# Fitting a minibinder to an Arcicella antitoxin

How can a binder cover exposed nonpolar side chains while also satisfying the charges and backbone groups around them? That is the problem posed by this site on a putative antitoxin of the TIGR02293 family from Arcicella.

Target sequence: MKTQNILPIPTLIVLLGGQTIINREIRHDFDLIEIAKEGLPKQALDSLAKQIAFSNKEMAEVLNISERTIQRYRDDQRLDKDASAKLIRLAKLYELGQETFGSLERFNGWMHSRVPALGGKRPTELLDTSLGYEIIERELIYIEHGLFS

Starting binder: MSEEERRALELLKEMRIAVFEALNQLFIELQKVGLSEEEALEIVQGLLREARKIFREAEREVREIFRRR

In silico complex, binder last:
């Protein structure tokens, strides 16, 4: 039997809509910079939003664009660099969370629940700043490693 | 690390996640029975601090058990 020498599709690619939407090999973080500069298609935004259970309002807040802007995009229209980079940042967070919690469904639940470790806030409320992402990522490290390092 | 040690640590991680999820739910349920958000937060954050200490010690114990082998 011939074994194809194909790596599994990274979770990041799956979250952004799969290889039909993200038809690029991602080997390094530099590849993500180039993808952001080219702009992600609206289809990637819609795919991520569906998988992580975000409304258009929530996506607009995270991407720092208006809901009307999201509604105006054609499916193949590319987001600008800033919105694309934020979408990639969000997808990378969910890749980590899925790995930590063992499933996207569990992580989605945690992201939308009020978390006492975060002062009773929902993690999704923190996604409008880099500090918020860092706080969530730190909590994921605690969960993954039992606060040992 | 041996495969057995890795598996034991994975089991502890799964239990840790389940406990934290239950504590998050307790935070919600306490408010439903009439506690303020502040009151519920104080109780659950206290429980969370203790749970983290317990799991940290359990992880240390697992690693020590396998180190002795």
């Amino acid at each position: 039997m011939k074994t194809q020498n194909i790596l599994p599709i990274p979770t990041l690619i799956v979250l952004l809509g799969g290889q039909t939407i993200i038809n690029r090999e991602i080997r390094h973080d530099f590849d993500l910079i180039e993808i952001a500069k080219e702009g992600l298609p609206k289809q990637a935004l819609d795919s991520l939003a569906k998988q992580i259970a975000f409304s258009n309002k929530e996506m607009a807040e995270v991407l720092n664009i208006s809901e009307r802007t999201i509604q105006r995009y054609r499916d193949d229209q590319r987001l600008d660099k800033d919105a694309s980079a934020k979408l990639i940042r969000l997808a990378k967070l969910y890749e980590l969370g899925q790995e930590t919690f063992g499933s996207l469904e569990r992580f989605n639940g945690w992201m939308h629940s009020r978390v006492p470790a975060l002062g009773g806030k929902r993690p999704t409320e923190l996604l409008d700043t880099s500090l918020g992402y860092e706080i969530i990522e730190r909590e994921l490290i605690y969960i993954e490693h039992g606060l040992f390092s | 690390m041996s495969e057995e040690e890795r598996r034991a640590l994975e089991l502890l991680k799964e239990m840790r996640i389940a406990v934290f999820e239950a504590l998050n739910q307790l935070f919600i349920e306490l408010q439903k029975v009439g506690l303020s958000e502040e009151e519920a937060l104080e109780i659950v954050q206290g429980l969370l601090r203790e749970a983290r200490k317990i799991f940290r010690e359990a992880e240390r114990e697992v690693r020590e058990i396998f180190r002795r082998r």

All structures are computed, and each edit's effect is inferred from a prediction rather than measured. Residues numbered up to 69 below are the binder's; higher numbers are the target's. Each mutant is built on and compared with the reference, the best design so far.

## Mutant 1

Problem: Does Lys13Asn/Arg16Ser improve predicted affinity?

Solution: No, it drops sharply. In the reference, Lys13 forms a salt bridge with Glu144 and hydrogen-bonds to the Thr100 backbone, while Arg16 bonds to the backbone of Ile143 and Glu144. The shorter replacements probably cannot reach these partners.

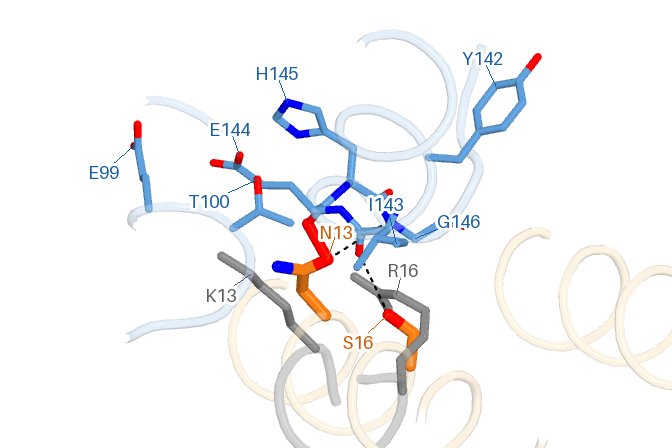
Lys13Asn/Arg16Ser near Thr100, Ile143 and Glu144, with old side chains gray, new ones orange and target residues blue. These views use one predicted model apiece and draw its polar contacts as dashes; a bond that most other predictions lack is treated as absent in the text.

## Mutant 2

Problem: Lys13Arg/Arg16Tyr and the reference are predicted to bind about equally. True or false?

Solution: False; the mutant fares far worse and cannot be placed reliably. Position 13 stays positive, so that charge alone is insufficient. Arginine may fit poorly there, or tyrosine may forfeit Arg16's backbone bonds.

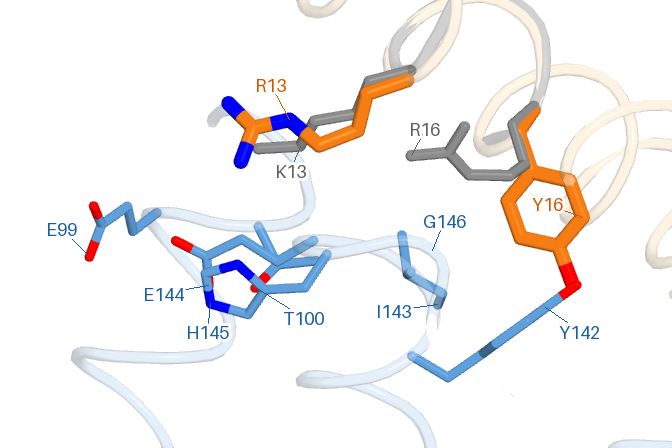
Lys13Arg/Arg16Tyr near Thr100, Ile143 and Glu144.

## Mutant 3

Problem: In modelled binding, is Ile17Val/Ile28Tyr an improvement or a regression?

Solution: Neither; it performs on par, and the reference stays. Val17 keeps isoleucine's packing against Phe101 and Ile143 but loses Arg106. Tyr28 still rests against Arg114, adding a bond to its backbone and contact with Ser113, without evident net benefit.

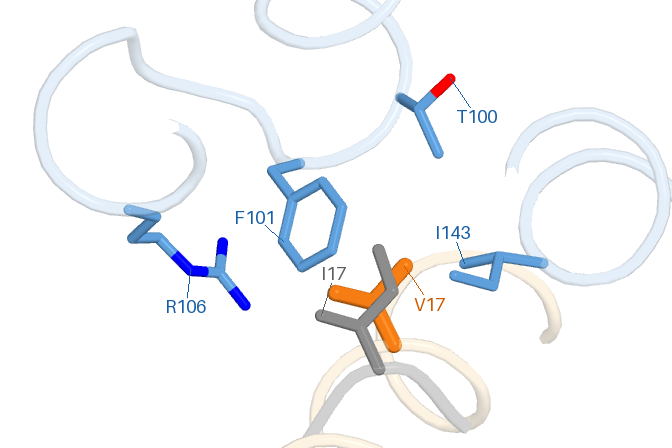
Ile17Val beside Phe101, Arg106 and Ile143.

## Mutant 4

Problem: Is Glu37Trp/Gln45Val expected to raise affinity?

Solution: No, it falls. Glu37 pairs with Arg114, and Gln45 lies against Pro116 and hydrogen-bonds to its backbone. The mutant's placement is uncertain, but tryptophan lacks the charge and valine the amide, so either loss could matter.

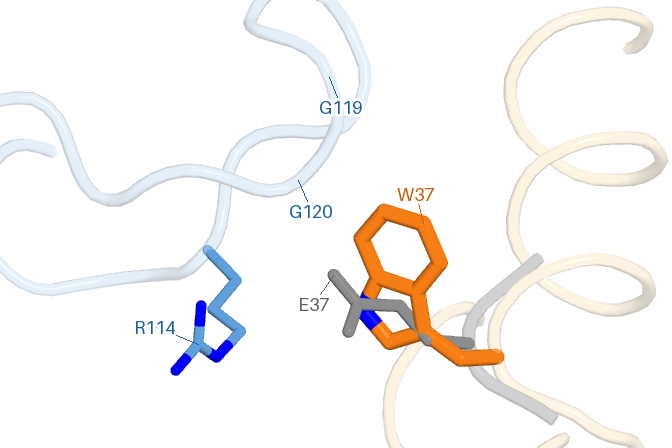
Glu37Trp near Arg114, Gly119 and Gly120.

## Mutant 5

Problem: Lys13Asp/Asn24Asp leaves computed binding about unchanged. True or false?

Solution: False; it is much weaker. Asp13 would put a negative charge near Glu144, lysine's former partner, and Asp24 another where neutral asparagine meets Pro116. Repulsion or the cost of burying a charge could be responsible.

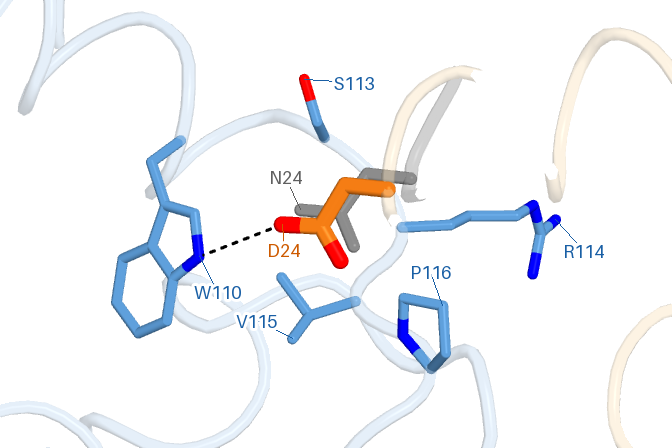
Asn24Asp near Trp110, Val115 and Pro116.

## Mutant 6

Problem: Is Glu42Lys/Arg56Gln a predicted gain or loss in binding?

Solution: Neither; it matches the reference and is set aside. Position 42 has no lasting target contact with either charge. Gln56 settles against Gly146 and Leu147, which arginine only grazes, apparently to little effect.

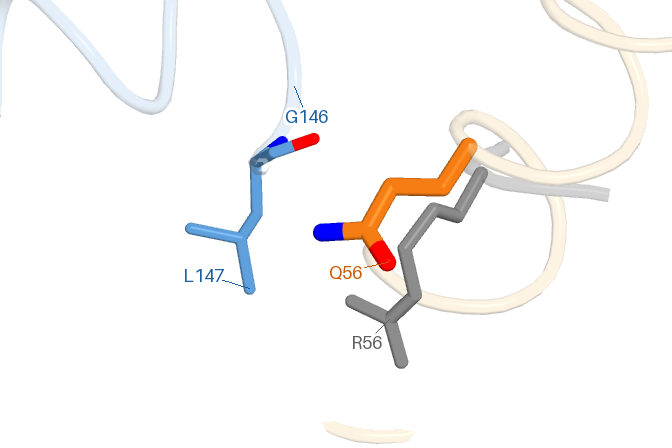
Arg56Gln beside Gly146 and Leu147.

## Mutant 7

Problem: Can you tell whether Glu14Arg/Glu59Leu improves modelled affinity?

Solution: It holds steady, and the reference stays. Position 14 loses its salt bridge to Arg106, while position 59 goes from brushing His145 and Gly146 to packing against Leu147. The bridge may be dispensable, or the changes may cancel.

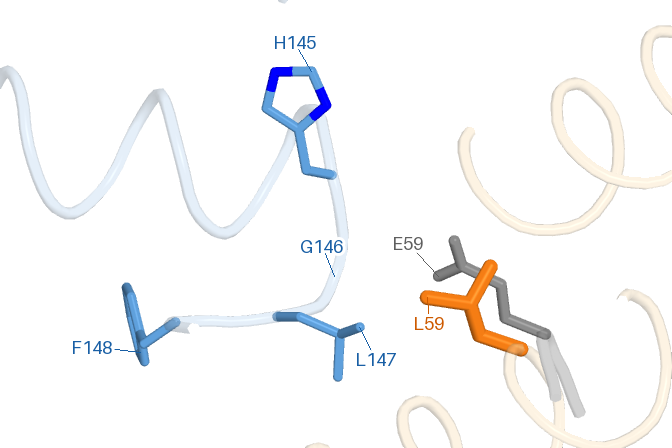
Glu59Leu near His145, Gly146 and Leu147.

## Mutant 8

Problem: Asn24Tyr is expected to bind about as well as the reference. True or false?

Solution: False; it does far worse. Asn24 sits against Pro116, and with tyrosine no dependable arrangement emerges. The aromatic ring is probably too bulky for the space beside this target loop.

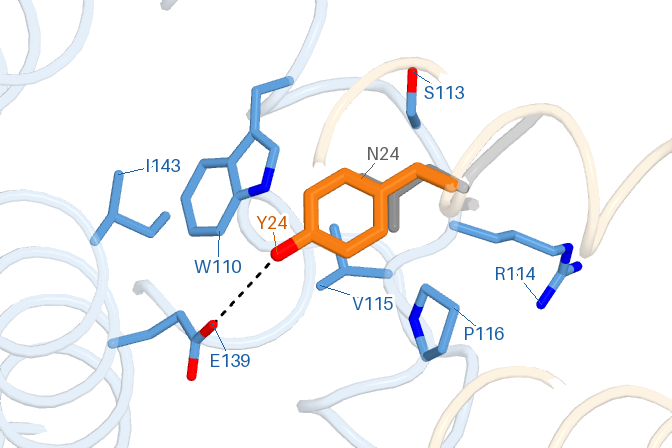
Asn24Tyr near Trp110, Val115 and Pro116.

## Mutant 9

Problem: For predicted binding, is Phe20Ile an improvement or a regression?

Solution: An improvement, and it becomes the reference. Both side chains pack against Ile143, so the contacts do not explain the gain. The smaller, branched isoleucine may simply fit more comfortably.

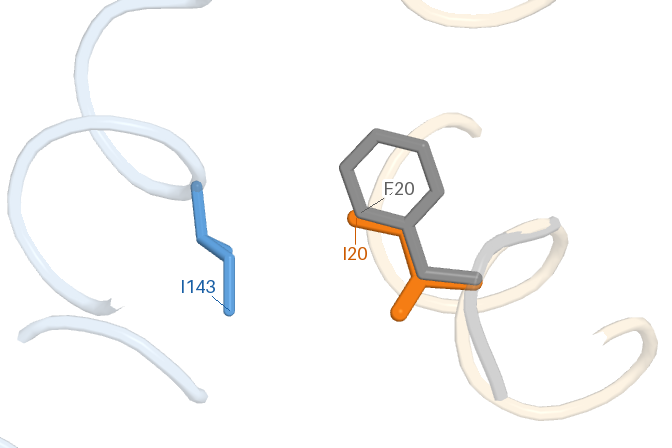
Phe20Ile beside Ile143.

## Mutant 10

Problem: Does Phe27Gln/Leu41Ile strengthen computed binding?

Solution: No, it weakens greatly. Phe27 covers Arg114, Pro116 and Gly120, while Leu41 meets Pro116 and Gly119. Polar glutamine probably replaces the ring poorly, though isoleucine's different branching could also disturb the fit.

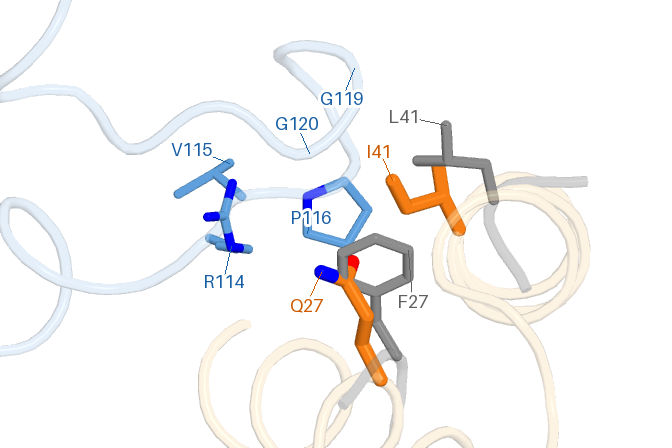
Phe27Gln/Leu41Ile near Arg114, Pro116, Gly119 and Gly120.

## Mutant 11

Problem: Ile17Glu/Gln31Thr roughly matches the reference in predicted affinity. True or false?

Solution: False; it falls far short. Ile17 lies against Phe101 and Ile143, nonpolar neighbours likely to disfavor a carboxylate. Shortening Gln31 may also remove its hydrogen bond to Arg114.

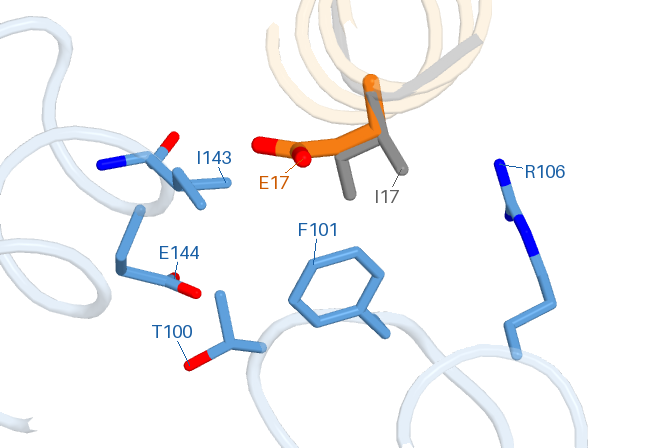
Ile17Glu, laid onto the earlier design's pose, near Phe101 and Ile143.

## Mutant 12

Problem: Does Asn24Tyr/Phe27Glu advance or set back modelled binding?

Solution: It is a large setback. Both original residues touch Pro116. Tyr24 was already damaging alone, so the cost of exchanging Phe27's ring for a charge cannot be separated out.

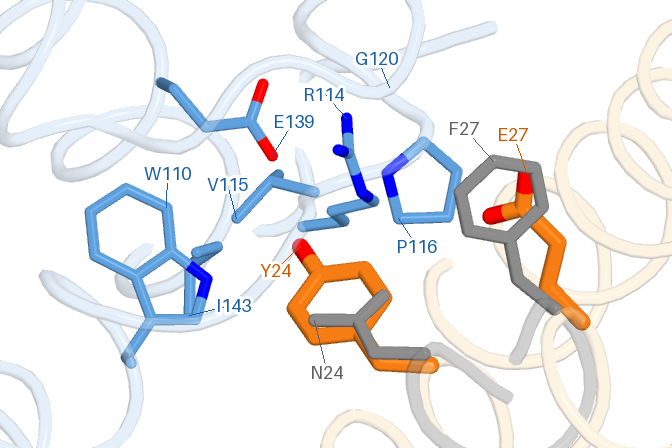
Asn24Tyr/Phe27Glu near Arg114, Pro116 and Gly120.

## Mutant 13

Problem: Would you expect Ile17Asp/Arg52Lys to improve affinity?

Solution: Predicted affinity drops steeply. Aspartate, like glutamate earlier, brings charge to Ile17's place against Phe101 and Ile143, a plausible cause. Lys52 stays positive but may not reproduce arginine's bridge to Glu139 or its contact with Phe148.

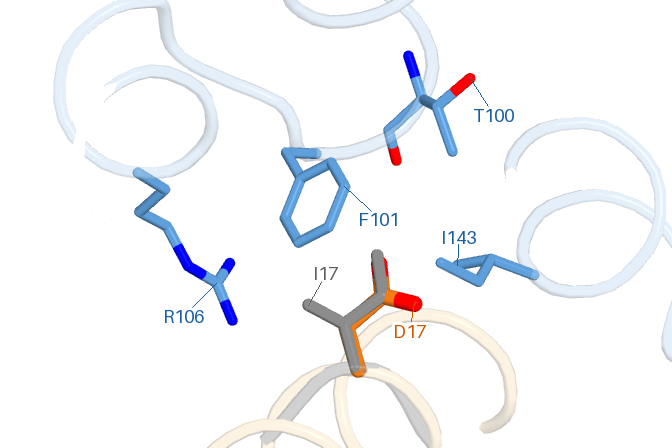
Ile17Asp, overlaid on the earlier design's pose, near Phe101 and Ile143.

## Mutant 14

Problem: Ile17Asn/Glu21Ser makes little difference to computed binding. True or false?

Solution: False; it is far weaker. Even an uncharged polar group may suit Phe101 and Ile143 poorly. However, serine also gives up Glu21's salt bridge to Arg106, so neither edit can be singled out.

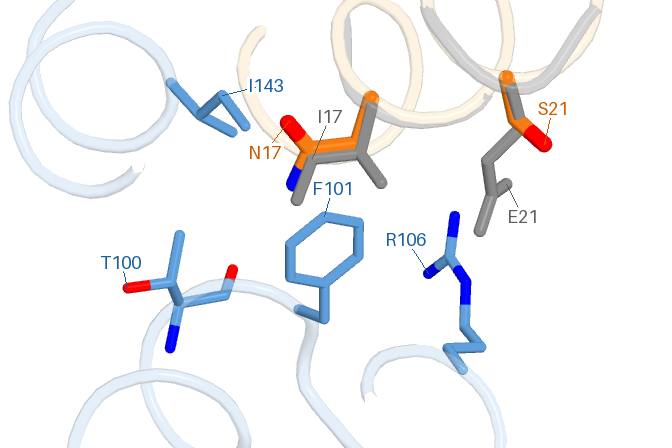
Ile17Asn/Glu21Ser, placed on the earlier design's pose, near Phe101, Arg106 and Ile143.

## Mutant 15

Problem: Is Ala18Glu/Val44Ala an improvement or a regression in expected binding?

Solution: An improvement, and both edits join the reference. Position 18 still only skims Arg106, and position 44 still meets Pro116. Elsewhere, Glu21 gains packing against Arg106, and Asn24 against Val115. Alanine may let the loop settle closer, or glutamate may attract Arg106.

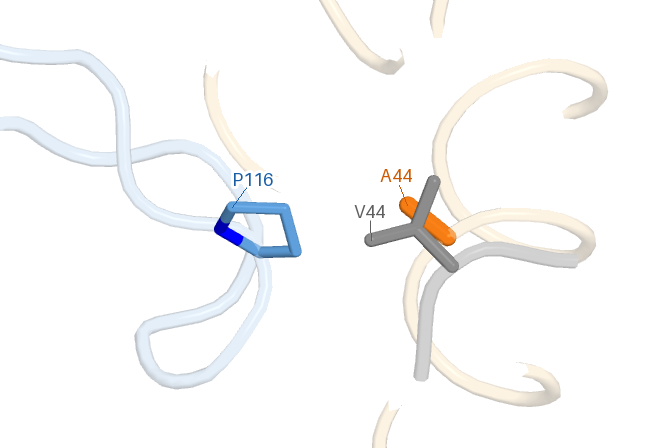
Val44Ala beside Pro116.

## Mutant 16

Problem: Does Leu9Ile/Arg16Glu increase predicted affinity?

Solution: No, it decreases. Position 9 has no persistent target contact either way. Glu16 loses arginine's packing against Gly146 and its backbone bonds to Ile143 and Glu144, presumably because a carboxylate cannot donate hydrogen bonds. Ile17 also loses Ile143, and new contacts, including an Arg52 bond to Tyr142, apparently fail to compensate.

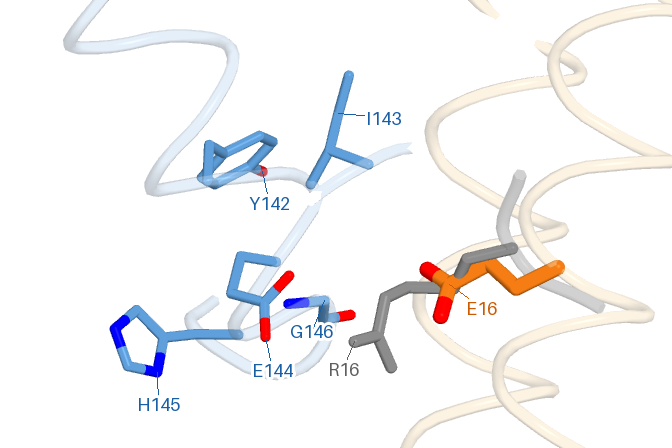
Arg16Glu near Ile143, Glu144 and Gly146.

## Mutant 17

Problem: Arg52Trp/Arg56Phe and the reference have similar modelled affinity. True or false?

Solution: True, and the reference stays. Trp52 trades the Glu139 salt bridge for packing across Tyr142, Ile143 and Gly146 through Phe148. Phe56 loses Phe148 and only brushes Gly146. The added nonpolar contact may offset these losses.

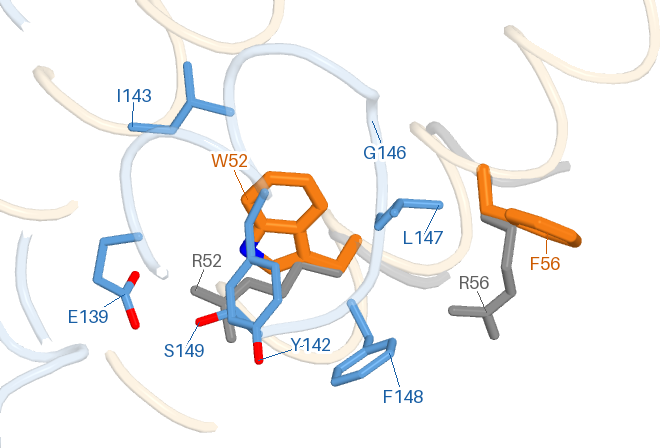
Arg52Trp/Arg56Phe near Glu139, Tyr142 and Phe148.

## Mutant 18

Problem: In predicted binding, is Gln31Met/Leu48Asp a step forward or back?

Solution: A large step forward, making it the reference. Met31 lightly touches Arg114, where glutamine by now has no stable contact, and Asp48 loosens leucine's packing against Ala117. These contacts hardly explain the gain. Elsewhere, Arg16 and Ile20 now pack against Tyr142, and Arg16 bonds to its backbone, suggesting a shift in seating that either edit could cause.

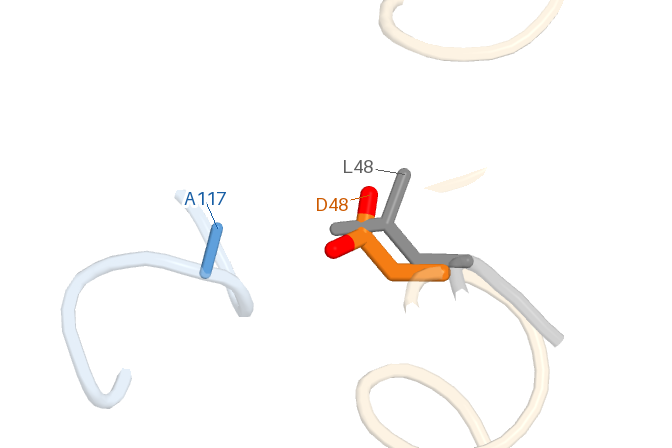
Leu48Asp beside Ala117.

## What the target wants

Mutant 18 is the best design overall, carrying Ala18Glu/Phe20Ile/Gln31Met/Val44Ala/Leu48Asp. Its interface is confidently modelled, and it is predicted to bind far better than the start.

Final binder: MSEEERRALELLKEMRIEVIEALNQLFIELMKVGLSEEEALEIAQGLDREARKIFREAEREVREIFRRR

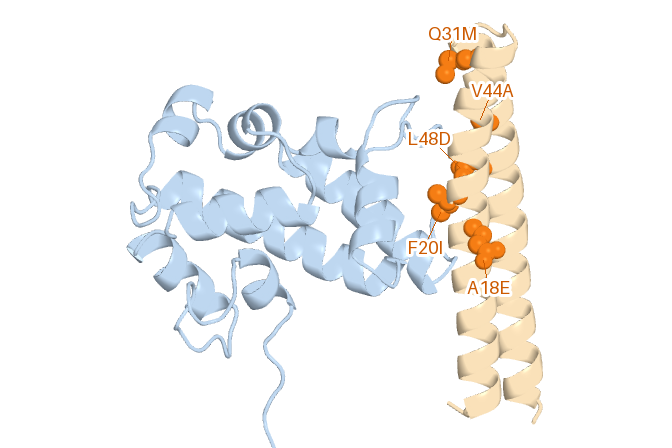
The final complex, with the target pale blue, the binder pale orange and side chains changed from the start as orange spheres.

On the binder's first helix, the predictions favor long, positive hydrogen-bond donors, Lys13 and Arg16, facing Glu144 and the nearby target backbone. Beside them, they favor branched nonpolar side chains: isoleucine or valine at 17 against Phe101 and Ile143, and isoleucine over phenylalanine at 20.

Around the target's Pro116 loop, they favor a compact Asn24, nonpolar Phe27 and Leu41, and polar Glu37 and Gln45, although only position 24 was tested alone. Glu18 with Ala44, and Met31 with Asp48, are supported as pairs. The salt bridges from Glu14 and Arg52 appear replaceable when packing is gained.

The predictions argue against polar or acidic residues at 17, a bulky ring at 24, and stripping the donors from 13 and 16.